Side-chain changes in a minibinder against a phage tail assembly chaperone

The binder covers one face of a target helix in a Caudoviricetes tail assembly chaperone, along with a neighbouring helix end and the loop that follows it. This surface mixes nonpolar patches with polar and charged groups. All structures, and all gains, losses and neutral effects, are computational estimates rather than measurements.

Target sequence: MAENNTQNNNTDELQELKRKKEQEQDNTVSRVIRGVNDVFEKYYNFKEIKLDFNIKLRVPNALEQGTINAMRSNYLGGMDLYQSDEIYKAYQMLATIQVVGVEVPDELSDPEKIYNLIPLVRVYDDWIDFLGTFRR

Starting binder, 78 residues in three helices: SREERYERAQRAFVRALERLSALLRQGKGLSDPELREALAEFRRAFARFAREAKANGLDVRFLYKFYAYVMRQVKRSQ

Backbone model:
């Protein structure tokens, strides 16, 4: 029985205004897989720094979110509330990738080799928007 | 079940990580037997967590990057 009660899909049509700002920031190619509600997947191409990758992440459950938060806190030495937004987002995204990554780029894997935080922050912003569609 | 093992391994990892992290923040190093014990527990808990994460379809290469980072924290705390 296909009741097609995927309210998120119908909400997606009603939320086209919300998605407008996401799609108009398209410096990256995005793949949206309808019907795969628990997996974030997107391709990124940061031409200015010659970095491109595909990333696939699973939606964390509450326990996994706690693990992510503990790992981020370790990265930040317990000083999470005193970091710039950029630093917080970057390390939160790094920890998220490390816990729930299904396909994870090597280029985002070693905090000591990351010269530019922009890719992690960009993925973080997209990730948070993606999670917002699951909370409904 | 596989999910239950993953959850147990995850809880143990978080506890071990939090304990080790707290001792490192206190300035403890490898000369401190309490830190050495916490490190041994962290290593065991990490190994179990990584194994179960892989069994649940996750790419664990980056968990090992975190592990390496923690080992570096311990080395710097000497």
């Amino acid at each position: 029985m296909a009741e097609n009660n995927t309210q998120n899909n119908n909400t997606d049509e009603l939320q086209e205004l919300k998605r407008k700002k996401e799609q108009e920031q398209d410096n990256t190619v995005s793949r949206v897989i309808r019907g795969v509600n628990d997996v974030f997947e997107k391709y990124y191409n940061f031409k200015e720094i010659k970095l491109d990758f595909n990333i696939k992440l699973r939606v964390p459950n509450a326990l996994e979110q706690g693990t992510i938060n503990a790992m981020r806190s370790n990265y930040l030495g317990g000083m999470d509330l005193y970091q710039s937004d950029e630093i917080y987002k970057a390390y939160q995204m790094l920890a998220t990738i490390q816990v729930v990554g299904v396909e994870v780029p090597d280029e985002l894997s070693d905090p000591e080799k990351i010269y530019n935080l922009i890719p992690l922050v960009r993925v973080y912003d997209d990730w948070i928007d993606f999670l917002g569609t699951f909370r409904r | 079940s596989r999910e239950e093992r993953y959850e147990r391994a995850q809880r143990a990892f978080v506890r071990a990580l939090e304990r080790l992290s707290a001792l490192l923040r206190q300035g403890k190093g490898l000369s401190d037997p309490e830190l050495r014990e916490a490190l041994a527990e962290f290593r065991r808990a990490f190994a179990r967590f990584a194994r179960e994460a892989k069994a649940n379809g996750l790419d664990v290469r980056f968990l090992y990057k975190f592990y390496a980072y923690v080992m570096r924290q311990v080395k710097r705390s000497q």

The starting design is the first lead. Residues belong to the binder unless marked as the target's.

1. L63→Q changes a helix 3 leucine that rests against target Q98. The predicted consequence for complex formation is a loss. The glutamine hydrogen-bonds to that residue's backbone, while Y6 stops packing against target E64. The new bond may not repay the cost of sheltering a polar group.

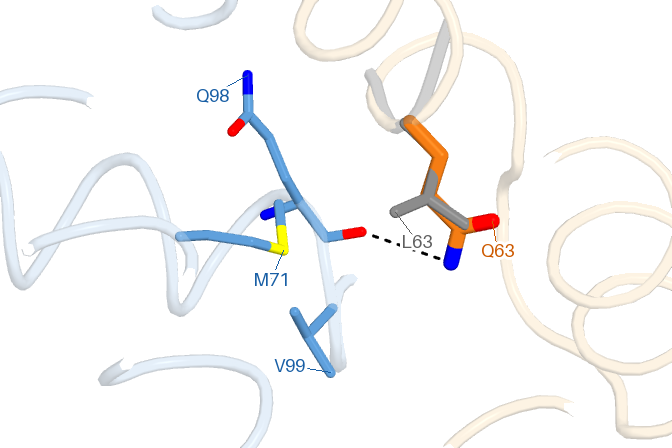
Binder L63→Q near target M71, Q98 and V99, with the old side chain gray, the new one orange and target residues blue. The close-ups each come from a single predicted structure, whose polar contacts are dashed; the text follows the consensus of the predictions, so the two can differ.

2. L17→E replaces a helix 1 leucine that lies against target A70, M71 and N74. The binding outlook is likely strongly negative. No reliable complex is modelled, probably because a charged carboxylate is costly to bury against this largely nonpolar patch.

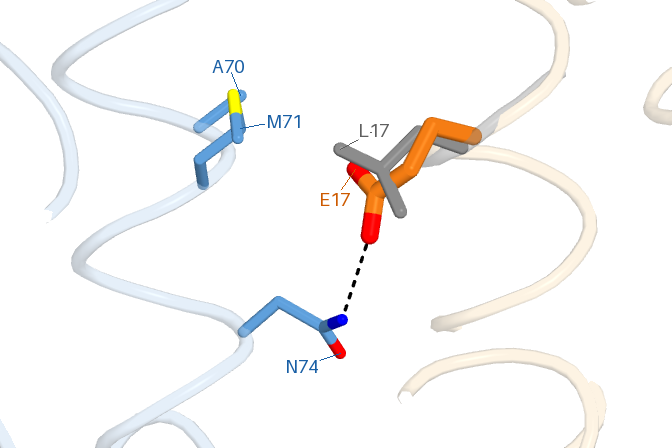
Binder L17→E with target A70, M71 and N74.

3. Q10→H and Y69→H come together. In helix 1, Q10 touches target L63, E64 and T67, hydrogen-bonding to the last; in helix 3, Y69 lies against target Y75. This variant is expected to bind more tightly and becomes the current lead. H10 retains the glutamine's contacts, and H69 keeps target Y75 while adding a hydrogen bond to target N74. R11 and binder L63 lose some packing. The added bond may help, but neither change is tested alone.

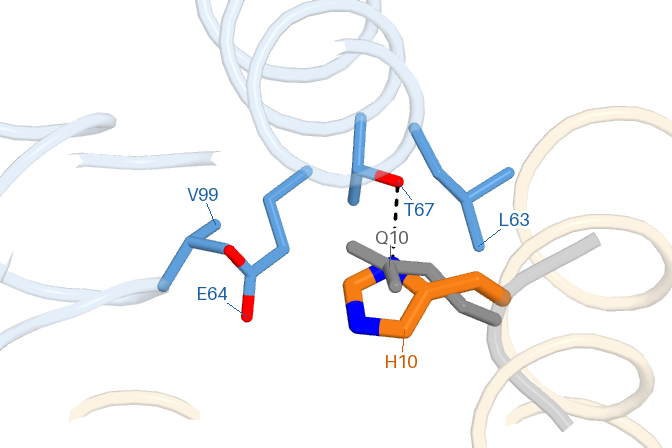
Binder Q10→H with target L63, E64, T67 and V99.

4. L17→N, R25→K and F62→K alter the leucine beside target M71, a helix 1 arginine on target G77, and a helix 3 ring against target Q98, V104 and S109. A large loss of binding is predicted, with no dependable pose. Making two nonpolar contacts polar is a plausible cause, though their shares are unknown.

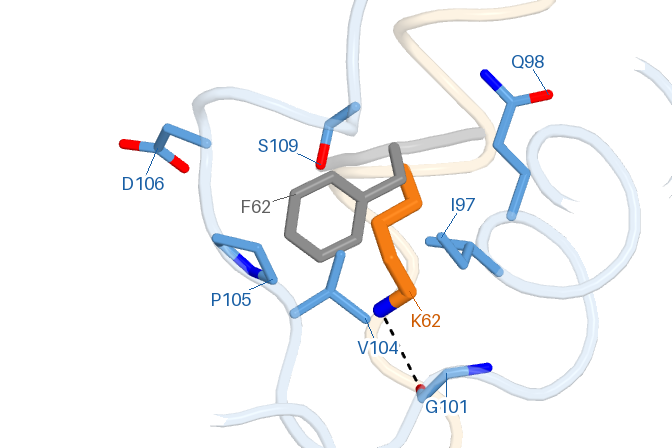
Binder F62→K with target I97, Q98, G101, V104, P105, D106 and S109.

5. H10→L, K65→R and H69→R change the histidines bonded to target T67 and N74, and a helix 3 lysine touching target S109 and D110. The computed binding outlook is sharply negative. L10 still packs but cannot hydrogen-bond, and R65 loses target D110. R69 keeps its contacts and adds a bond to the backbone of target Y75, yet R72 loses packing on target E112 and Q73 loses its bond to the backbone of target N74. These scattered losses may outweigh the additions.

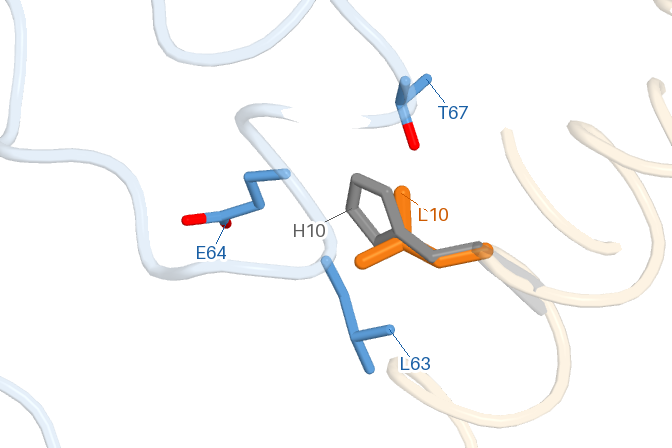
Binder H10→L with target L63, E64 and T67, the old binder overlaid on the new pose.

6. Q78→N shortens the last residue, which has no lasting contact with the target. The variant is predicted to bind about as well as the current lead, which stays. The asparagine also makes no steady contact, consistent with a position outside the interface.

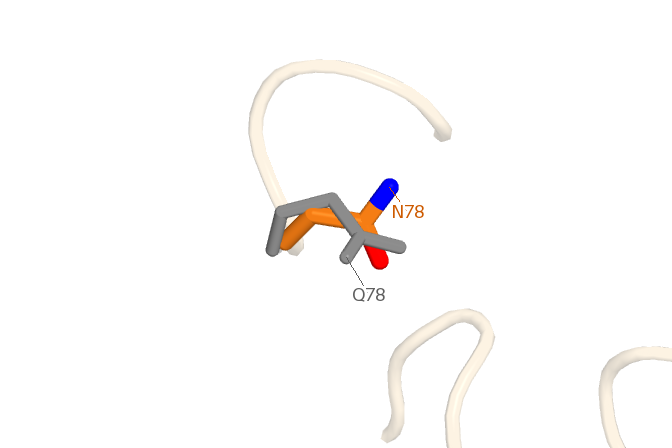
Binder Q78→N, with no target residue close enough to draw.

7. R25→E reverses the charge of the side chain resting on target G77. The computed effect on complex formation is about neutral, and the change is not kept. The glutamate retains that contact and hydrogen-bonds to the backbone of target G78, suggesting that either charge suits this position.

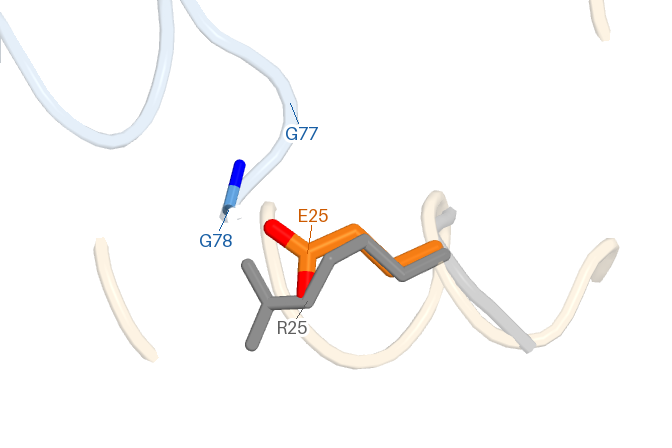
Binder R25→E with target G77 and G78.

8. L17→V, E18→K and R61→K affect the leucine on target A70, M71 and N74, a neighbour grazing target A70, and a helix 3 salt bridge to target D106. Prospects for binding are predicted to be much poorer, and no convincing pose emerges. Valine may be too short to fill the leucine's place, although either lysine could contribute.

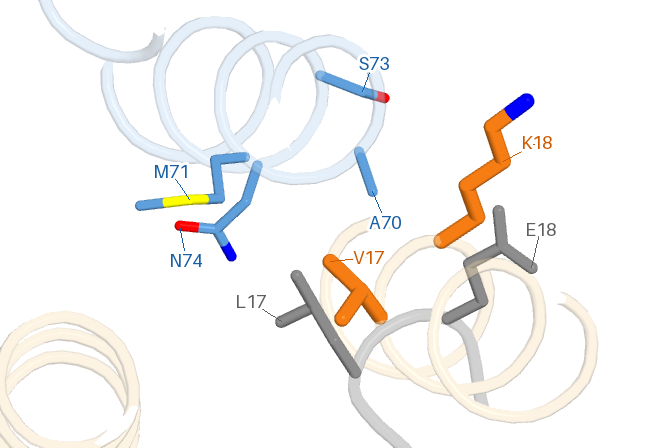
Binder L17→V and E18→K with target A70, M71, S73 and N74.

9. F66→Q removes a helix 3 ring that sits against target M71, N74 and Y75. The variant is expected to bind far more weakly than the current lead. Its placement becomes uncertain, probably because a flexible amide cannot replace a broad nonpolar face between methionine and tyrosine.

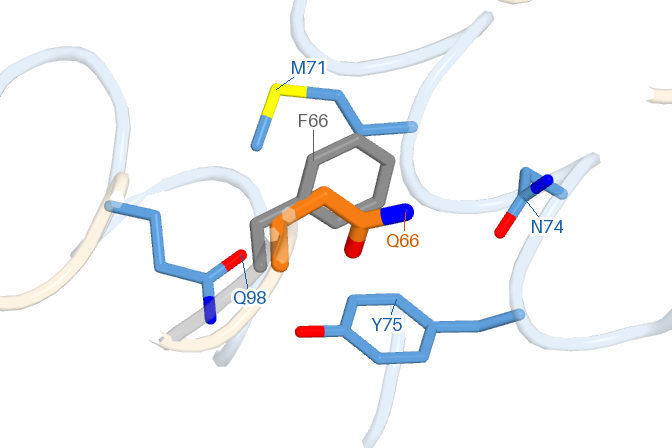
Binder F66→Q with target M71, N74, Y75 and Q98, overlaid on the earlier design's pose.

10. R25→H, L63→H and Q73→F alter the contact with target G77, a light touch on target M71 and Q98, and a helix 3 glutamine bonded to the side chain and backbone of target N74. The modelled result is a large loss, without a reliable complex. Phenylalanine cannot make the glutamine's hydrogen bonds, and a polar residue at binder position 63 may again be unfavorable.

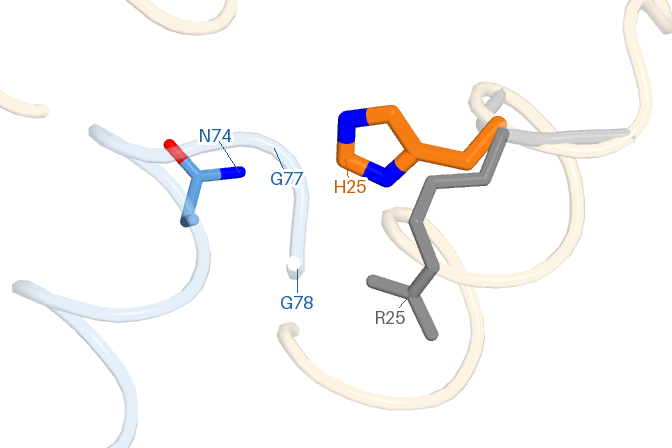
Binder R25→H with target N74, G77 and G78, overlaid on the earlier design's pose.

11. F13→W and H69→L replace a helix 1 ring on target T67 and M71 and the histidine contacting target N74 and Y75. The predicted outlook for binding is strongly negative, and no pose can be trusted. Tryptophan may crowd the site, while leucine gives up a hydrogen bond; the effects are not separated.

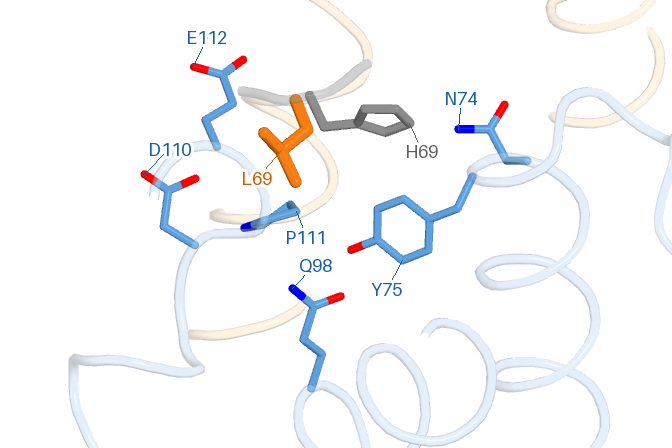
Binder H69→L with target N74, Y75, Q98, D110, P111 and E112.

12. L17→Y and F49→S change the leucine beside target M71 and a helix 2 ring touching target T67. This variant is predicted to bind much less tightly, and has no well-defined pose. Tyrosine may be too bulky, and serine could leave a cavity between the binder's helices.

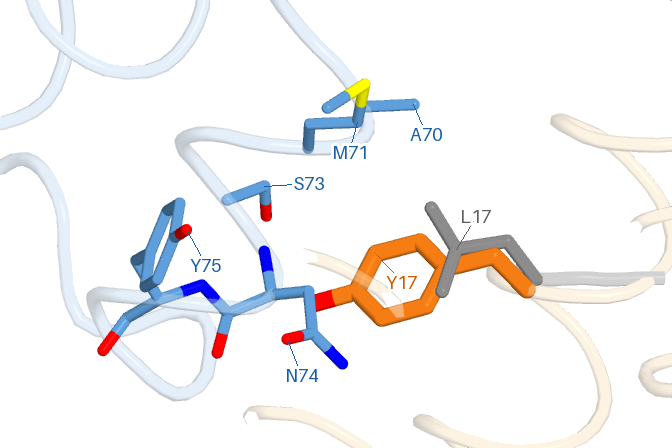
Binder L17→Y with target A70, M71, S73, N74 and Y75, overlaid on the earlier design's pose.

13. V14→T and L63→G modify a helix 1 valine on target T67 and the leucine brushing target M71 and Q98. Essentially no difference in binding is predicted, so the current lead stays. T14 hydrogen-bonds to target T67, G63 scarcely reaches target Q98, and R11 regains target L63. Unless the changes offset each other, the leucine is dispensable, and the loss in variant 1 more likely reflects the glutamine introduced.

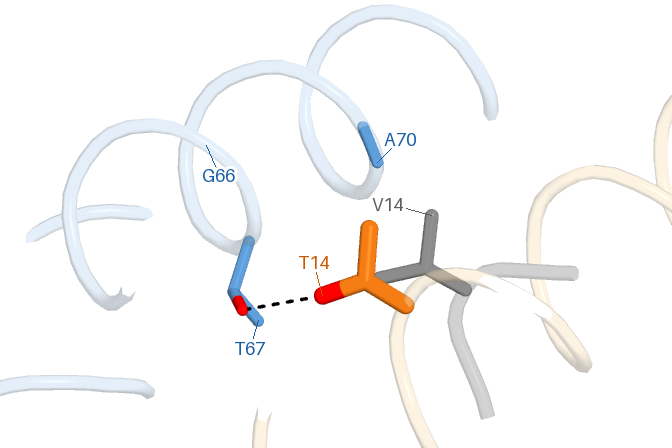
Binder V14→T with target G66, T67 and A70.

14. Y6→N, F42→Y and D59→P come together. In helix 1, Y6 hydrogen-bonds to target R58 and E64; F42 in helix 2 has no steady target contact; and the loop residue D59 skims target G101 and V102. The computed binding outlook is positive, and all three changes enter the current lead. P59 and F62 now pack against target G101. N6 only grazes target L63, Y42 stays off the interface, and H10 loses packing on target T67. Proline may stiffen the loop helpfully, but its contribution is not isolated.

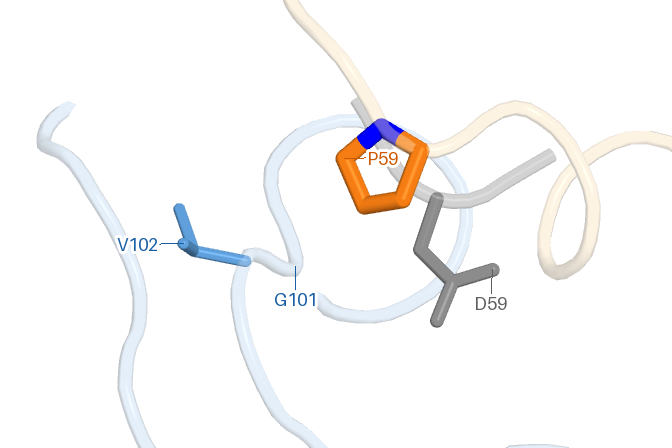
Binder D59→P with target G101 and V102.

15. E18→M, F66→Y and Q73→V alter a slight contact with target A70, the ring on target M71, N74 and Y75, and a hydrogen bond to target N74. Binding is expected to be far weaker, with no credible pose. Burying a tyrosine hydroxyl and removing the glutamine's bond are both possible causes.

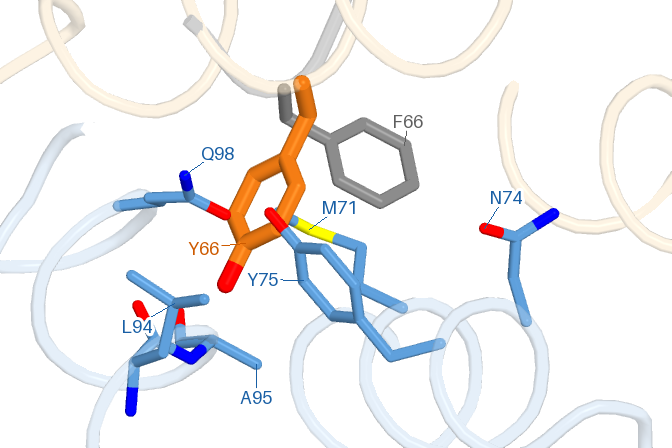
Binder F66→Y with target M71, N74, Y75, L94, A95 and Q98, overlaid on the earlier design's pose.

16. F13→Y adds a hydroxyl to the ring against target T67 and M71. The predicted consequence is a large loss of binding, and the complex is no longer reliably modelled. Taken with the tryptophan in variant 11, this suggests a snug site with little room for extra bulk or polarity.

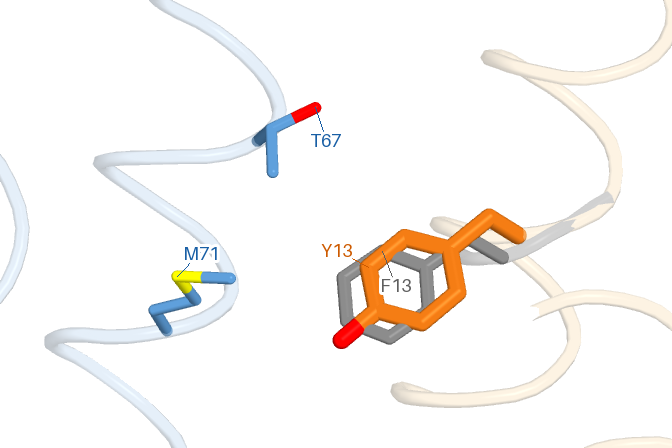
Binder F13→Y with target T67 and M71.

17. L58→Y replaces a loop leucine lying against target R58. The predicted binding outlook is favorable, and this variant becomes the current lead. Tyrosine keeps the contact, H10 regains packing on target T67, and F66 reaches target Q98. An aromatic face can pair well with arginine's flat, charged end, which may help seat the binder.

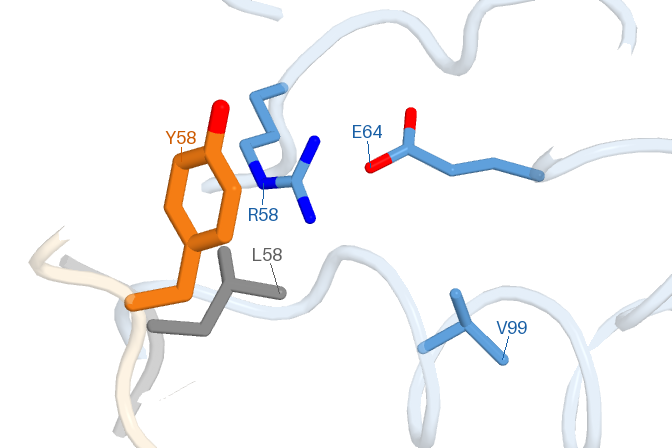
Binder L58→Y with target R58, E64 and V99.

18. L17→D, Y58→K and R61→E change the leucine beside target M71, the ring on target R58, and an arginine now bonded to the backbone of target V102. The variant is expected to bind far less well and yields no reliable pose. Plausible causes include burying aspartate, placing lysine beside a like charge, and losing arginine's hydrogen-bond donors.

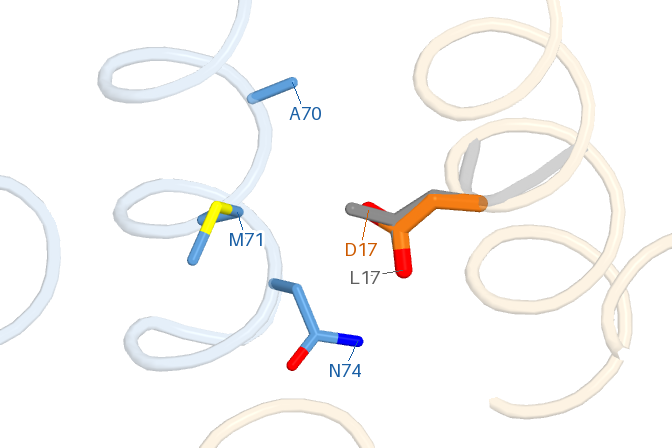
Binder L17→D with target A70, M71 and N74, overlaid on the earlier design's pose.

The best design is variant 17, carrying Y6→N, Q10→H, F42→Y, L58→Y, D59→P and Y69→H. It is predicted to bind far better than the starting design, with a confidently modelled interface.

Final sequence: SREERNERAHRAFVRALERLSALLRQGKGLSDPELREALAEYRRAFARFAREAKANGYPVRFLYKFYAHVMRQVKRSQ

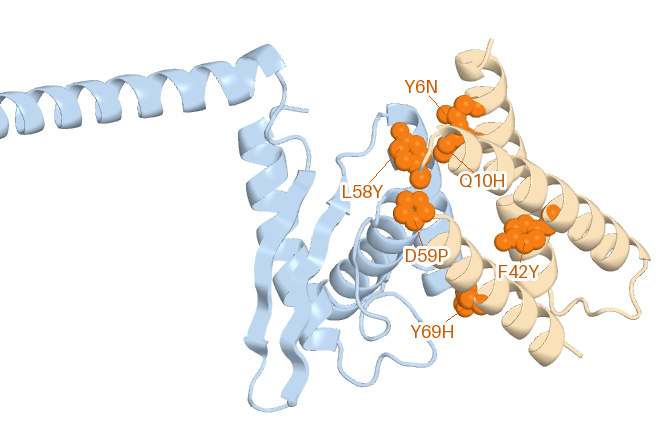
The final complex, with the target pale blue, the binder pale orange and side chains that differ from the start as orange spheres.

The predictions favor a closely fitted nonpolar centre around target M71, made of phenylalanines at binder positions 13 and 66 and leucine at 17. A single polar substitution at any of these brings a large predicted loss. F49 and F62 extend the packing to target T67 and Q98, though they are changed only in combinations.

Around this centre, the favored design places hydrogen-bonding side chains: H10 at target T67, S21, H69 and Q73 at target N74, and R61 at the target loop's backbone. R72 pairs with target E112. Tyrosine is preferred to leucine against target R58, and P59 fits beside target G101. Positions 25 and 78 tolerate the single changes tried. The predictions argue against charge, polarity or altered size in the centre, against glutamine at binder position 63, and against assuming that an extra hydrogen bond means tighter binding.